Student: The target is the toxin Doc: MIGSKKEKSITQRRYSMEKFIVKRIIEIHDDIIKEYGGTSGLLTQGTLELLVYKVNREKDVFKQAALTLHTIAAQHPFFDGNKRTAFATAENILRDAGYYLHVDDDEVVNLMQKIAEYKCIVKTIEKWIREKAKATSGPIF

The starting nanobody, numbered sequentially along its chain: DVQLVESGGGLVQPGGSLRLSCAASESISGFYLMAWYRQGPGEQRELVAVITMFGYTNYADSVKGRFTISRDNAKNMVYLLMSNLRPEDTAVYYCNRPNSEPWGQGTQVTVSS

Tutor: Every structure and binding outcome here is a computed prediction rather than a measurement.

Student: The first trial makes G30->N and E101->R in the binder. G30, in CDR1, grazes Doc's Y36 and D105, while E101, in CDR3, has no lasting contact. What happens?

Tutor: Predicted affinity increases, and this becomes the working design. N30 hydrogen-bonds to Doc's R84, although binder Y59 loses its backbone bond to S137. R101 makes no stable contact. The new bond may help, but the mutations' effects can't be separated.

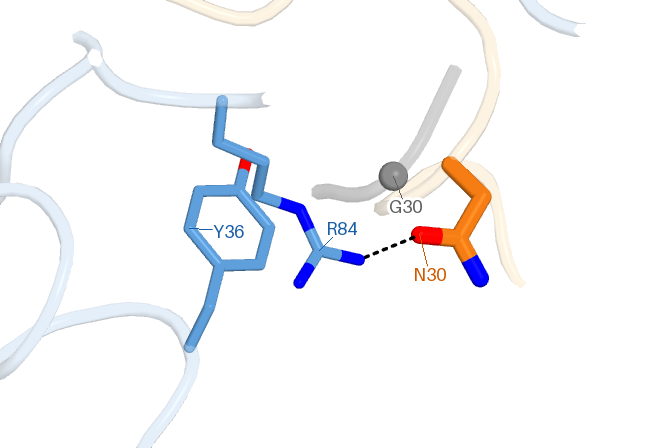
G30->N near Doc's Y36 and R84, with the old side chain gray, the new one orange and target residues blue. Only one of the repeated predictions is pictured each time, with dashes for its possible hydrogen bonds; the text goes by what most predictions agree on, which may be fewer bonds.

Student: What about P98->L and S100->G in CDR3? P98 rests against Doc's H102, and S100 has no regular partner.

Tutor: Computed binding goes up, so both are carried forward. L98 reaches Doc's V103 and D104 as well as H102, while G100 stays unengaged. Leucine's broader coverage of this target loop is a plausible reason, though backbone flexibility changes too.

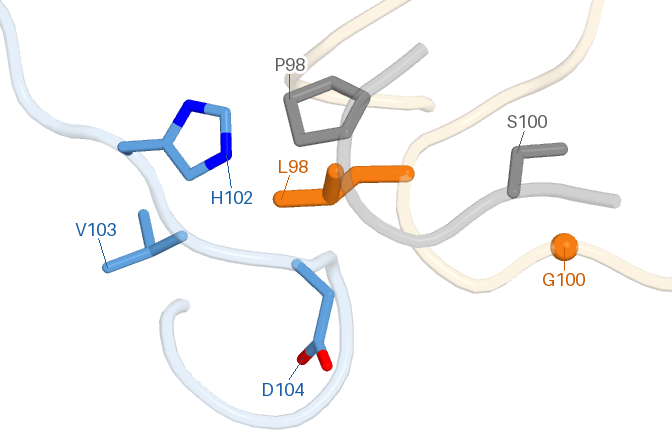
P98->L and S100->G beside Doc's H102, V103 and D104.

Student: Next come L33->I and R97->S. L33, in CDR1, touches Doc's H102, and R97, in CDR3, forms a salt bridge with D105.

Tutor: The variant scores far below the working design. I33 keeps H102, but S97 loses touch with the target. Removing the long arginine may be the cost, although binder R101 takes over the bridge to D105, so charge pairing alone doesn't explain it.

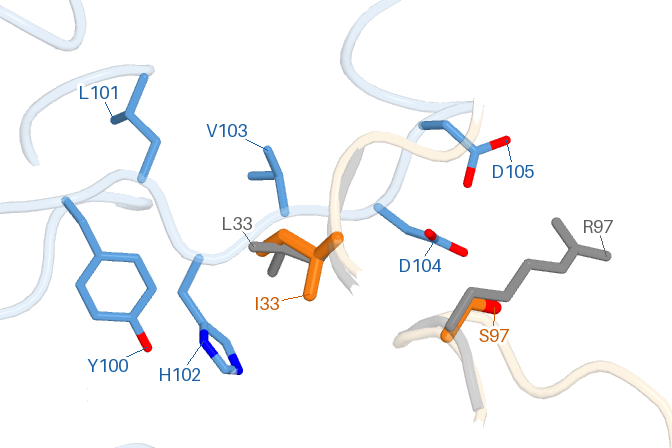
L33->I and R97->S with Doc's stretch from Y100 to D105.

Student: And S29->T in CDR1, with M53->E and Y56->D in CDR2? S29 and M53 lie against Doc's Y36. Y56 contacts E91, N92 and R95, hydrogen-bonding to N92.

Tutor: That is computed to be strongly unfavorable, and no reliable binding arrangement emerges. Added negative charge near Doc's E91 could be repulsive, but that is only an inference.

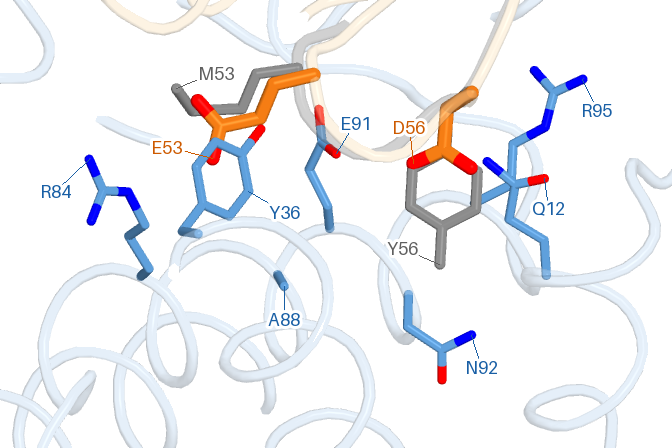
Y56->D and M53->E laid onto the earlier design's pose, near Doc's Y36, E91, N92 and R95.

Student: Suppose we take L33->Y and N58->I. L33 meets Doc's H102, while N58, in CDR2, touches Y100 and hydrogen-bonds to the S137 backbone.

Tutor: Predicted affinity decreases sharply. Y33 reaches Doc's F87, L101 and V103, bonding to the L101 backbone, and I58 touches Y100 and T136 without the S137 bond. The binder shifts: its Y32 loses Doc's E91, and its N30 loses R84. The larger ring may crowd neighboring Y32 out of place.

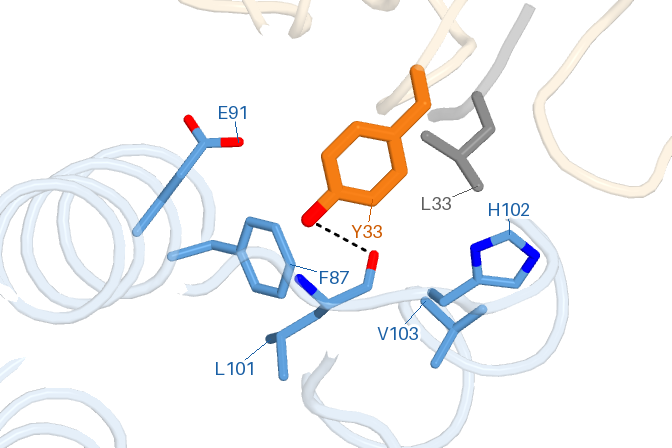
L33->Y among Doc's F87, E91, L101, H102 and V103.

Student: How do Y32->W, Y59->L and N99->S fare? Y32, in CDR1, nestles among Doc's F87, E91, L101, V103 and V108, hydrogen-bonding to E91 and the L101 backbone, and through its own backbone to D105. Y59, in CDR2, brushes S137, and N99, in CDR3, bonds to D104.

Tutor: They rank much worse. S99 keeps the D104 bond and L59 gains a backbone bond to S137. W32 retains F87, D105 and V108 but gives up E91, L101 and V103. Losing tyrosine's hydroxyl and fit is the likeliest cause.

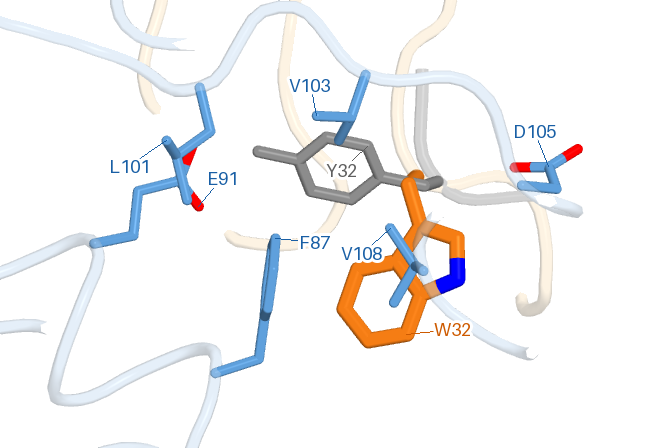
Y32->W beside Doc's F87, E91, L101, V103, D105 and V108.

Student: Then Y56->F with L98->F? Y56 lies along Doc's E91, N92 and R95, bonded to N92, and L98 covers H102 through D104.

Tutor: Computed binding goes down steeply. F98 keeps leucine's partners, but F56 holds only R95. A ring without its hydroxyl may suit that polar patch poorly, though extra bulk at binder position 98 could also matter.

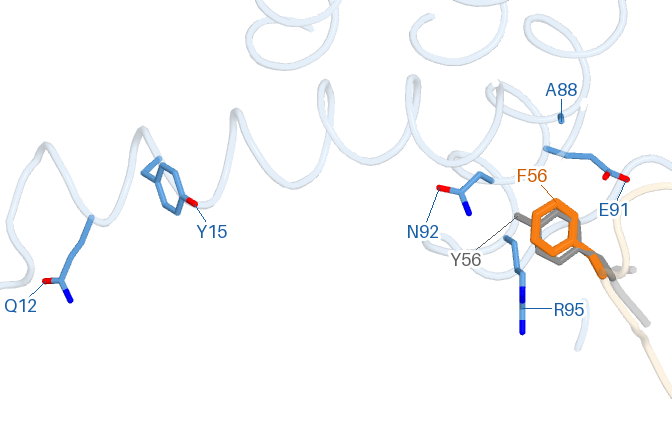
Y56->F near Doc's E91, N92 and R95.

Student: Another trial combines L33->F, F54->I and N58->I. L33 touches Doc's H102, and N58 meets Y100 and bonds to S137. F54, in CDR2, sits against I32, F87, A88 and E91.

Tutor: This scores below the working design. Of those partners, I54 keeps only A88, and I58 only Y100. F33 moves to F87, V103 and D105. Again the binder shifts, parting its Y32 from Doc's E91. Both shifted variants share an aromatic residue 33 and I58, so either could be responsible, and the smaller I54 probably sacrifices useful packing.

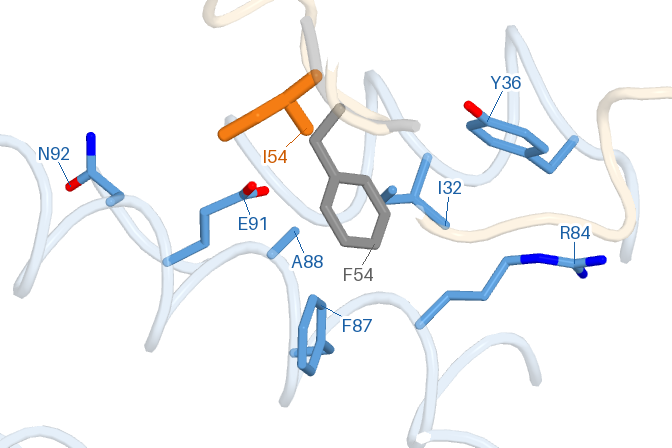
F54->I with Doc's I32, F87, A88 and E91.

Student: What if Y56->F is paired with L33->T? The old residues still contact Doc's E91, N92 and R95, and its H102, respectively.

Tutor: The pair is computed to be very unfavorable. F56 keeps its neighbors but not the N92 hydrogen bond. T33 trades H102 for a bond to the V103 backbone, while binder Y32 loses L101 and L98 loses D104. A small polar residue may support this area poorly, or F56 may be at fault.

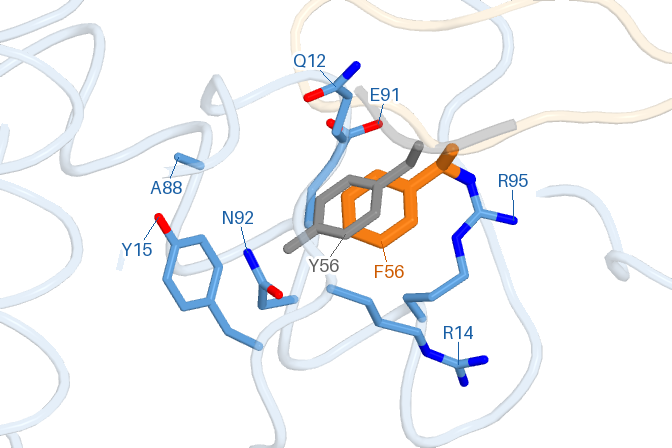
Y56->F beside Doc's A88, E91, N92 and R95.

Student: Now L33->I, M53->L and Y56->G. L33 contacts Doc's H102, M53 contacts Y36, and Y56 has its patch of E91, N92 and R95.

Tutor: Predicted affinity increases, making this the working design. I33 touches Doc's Y100 as well as H102, L53 moves to T11, and G56 just skims Y100 and T136. Binder T57 gains a backbone-to-backbone bond with S137, while N30 loses R84 and framework N73 loses E35.

So Y56's hydrogen bond is dispensable here. Removing the ring may let CDR2 settle differently, which phenylalanine would not allow, though no mutation is isolated. I33's presence also points toward R97->S, or that pairing, as the earlier problem.

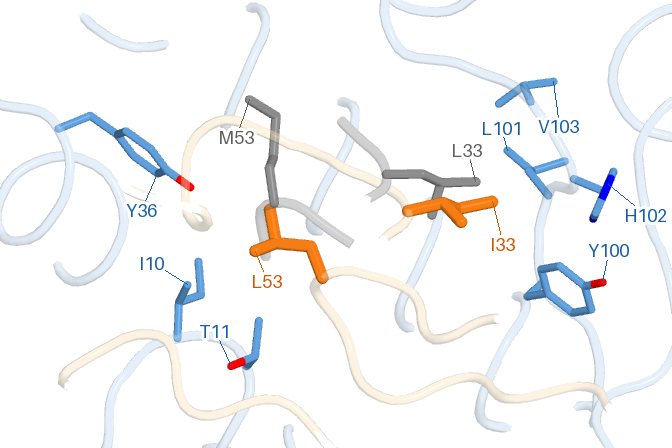
L33->I and M53->L with Doc's T11, Y36, Y100 and H102.

Student: What of T57->Y and R97->H? T57, in CDR2, has that backbone bond to Doc's S137, and R97 bridges to D105.

Tutor: Computed binding is about level, so the working design stays. Y57 leans on Doc's T136, H97 hardly reaches D105, and framework K64 bonds to the S137 backbone. The salt bridge appears replaceable here, perhaps because new contacts compensate or histidine fills space that serine could not.

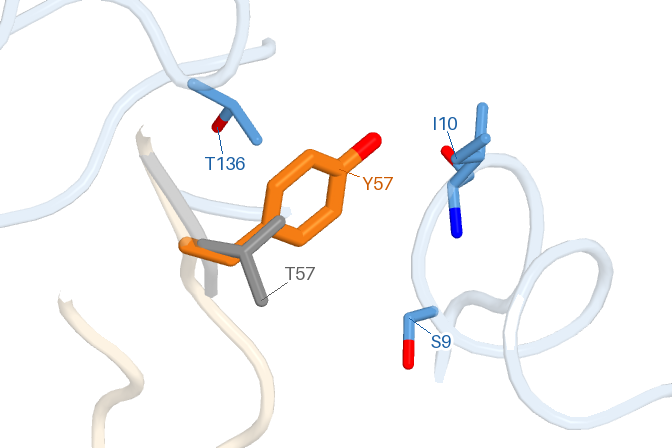
T57->Y near Doc's S9, I10 and T136, with the old binder laid onto the new pose.

Student: And F31->V with L98->F? F31, in CDR1, only grazes Doc's D105, while L98 spans H102, V103 and D104.

Tutor: The variant ranks far worse, and its placement on Doc is uncertain. F31 might shape its own loop, or F98 might be too bulky. Both trials containing F98 fare badly, but each includes another mutation.

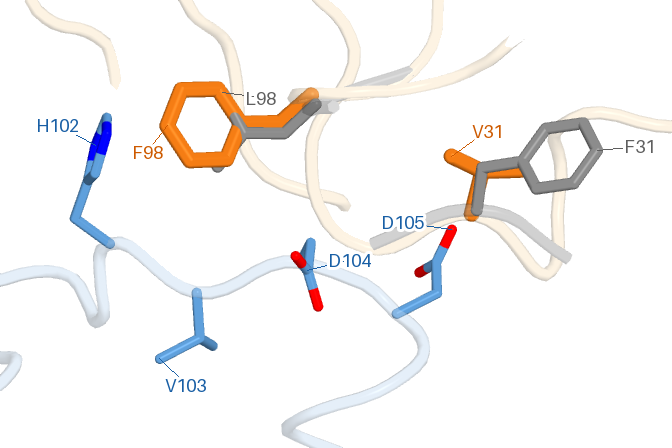
L98->F and F31->V laid onto the earlier design's pose, beside Doc's H102 through D105.

Student: Consider T52->G and Y59->R in CDR2. T52 touches Doc's Y100, and Y59 rests on S137 with a backbone hydrogen bond.

Tutor: Predicted affinity decreases greatly. G52 leaves Y100 and only brushes E91, while R59 keeps the S137 bond and reaches I140. The binder shifts, separating its Y32 from Doc's E91 and breaking S29's backbone bond to Y36. Threonine may help seat CDR2, though the arginine could also drive the movement.

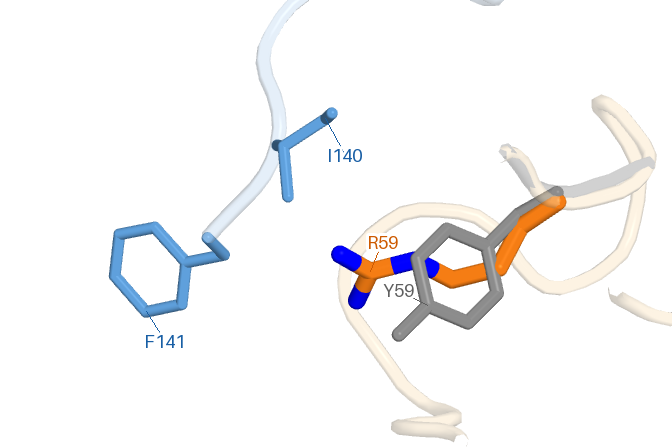
Y59->R near Doc's I140 and F141, with the old binder laid onto the new pose.

Student: How about S29->K and T57->A? S29 touches and hydrogen-bonds to Doc's E35 and Y36, and T57 pairs its backbone with that of S137.

Tutor: They score about the same as the working design and aren't kept. K29 retains those partners and adds a salt bridge to E35. A57 preserves the backbone bond, which needs no particular side chain. Binder N58 loses a hydrogen bond to Doc's Y100, possibly offsetting any gain.

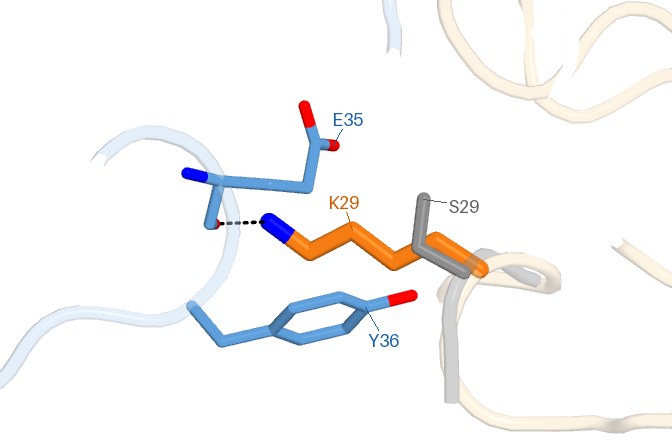
S29->K beside Doc's E35 and Y36.

Student: What happens with Y32->D and T52->I? Y32 contacts Doc's F87, E91, L101 and V103, with hydrogen bonds to E91, L101 and D105. T52 meets Y100.

Tutor: Computed binding goes down heavily, with no trustworthy model of the complex. Aspartate would remove the ring and put negative charge near Doc's E91, a likely cause, though I52 may contribute.

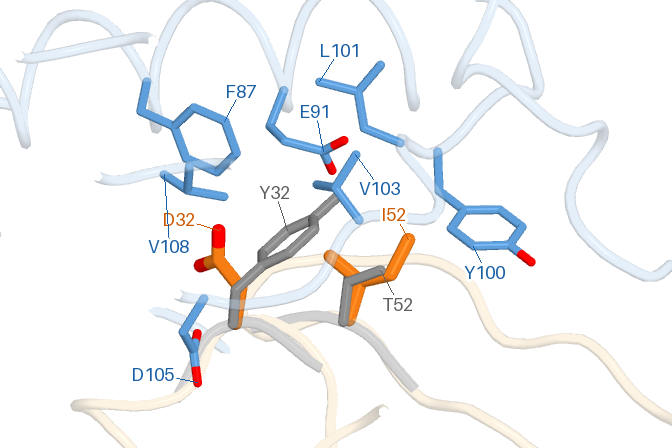
Y32->D and T52->I laid onto the earlier design's pose, near Doc's F87, E91, Y100, L101 and V103.

Student: Which design is best overall, and what does Doc want from a binder?

Tutor: The best carries G30->N, L33->I, M53->L, Y56->G, P98->L, S100->G and E101->R. It ranks far better than the start, with a confidently predicted interface: DVQLVESGGGLVQPGGSLRLSCAASESISNFYIMAWYRQGPGEQRELVAVITLFGGTNYADSVKGRFTISRDNAKNMVYLLMSNLRPEDTAVYYCNRLNGRPWGQGTQVTVSS

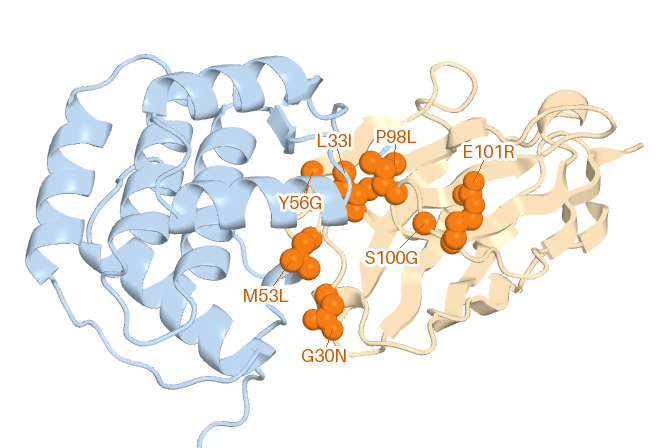
The final complex, with Doc pale blue, the binder pale orange and side chains that differ from the start as orange spheres.

Tutor: The predictions favor tyrosine at binder position 32, its ring against Doc's F87 and V103 and its hydroxyl bonding to E91 and L101. They favor aromatic F54 against F87 and A88, and medium aliphatic side chains at 33, 53 and 98, facing Y100, T11 and the H102 to D104 loop. Binder T52 and N58 hold Doc's Y100, N99 bonds to D104, and glycine suits 56. Positions 29 and 57 look more tolerant, as does histidine for arginine at 97.

With the caution that mutations always come in groups, the predictions argue against acidic residues near Doc's E91, aromatic rings at binder 33 or 98, phenylalanine at 56, serine at 97, and anything that pulls Y32 away from E91.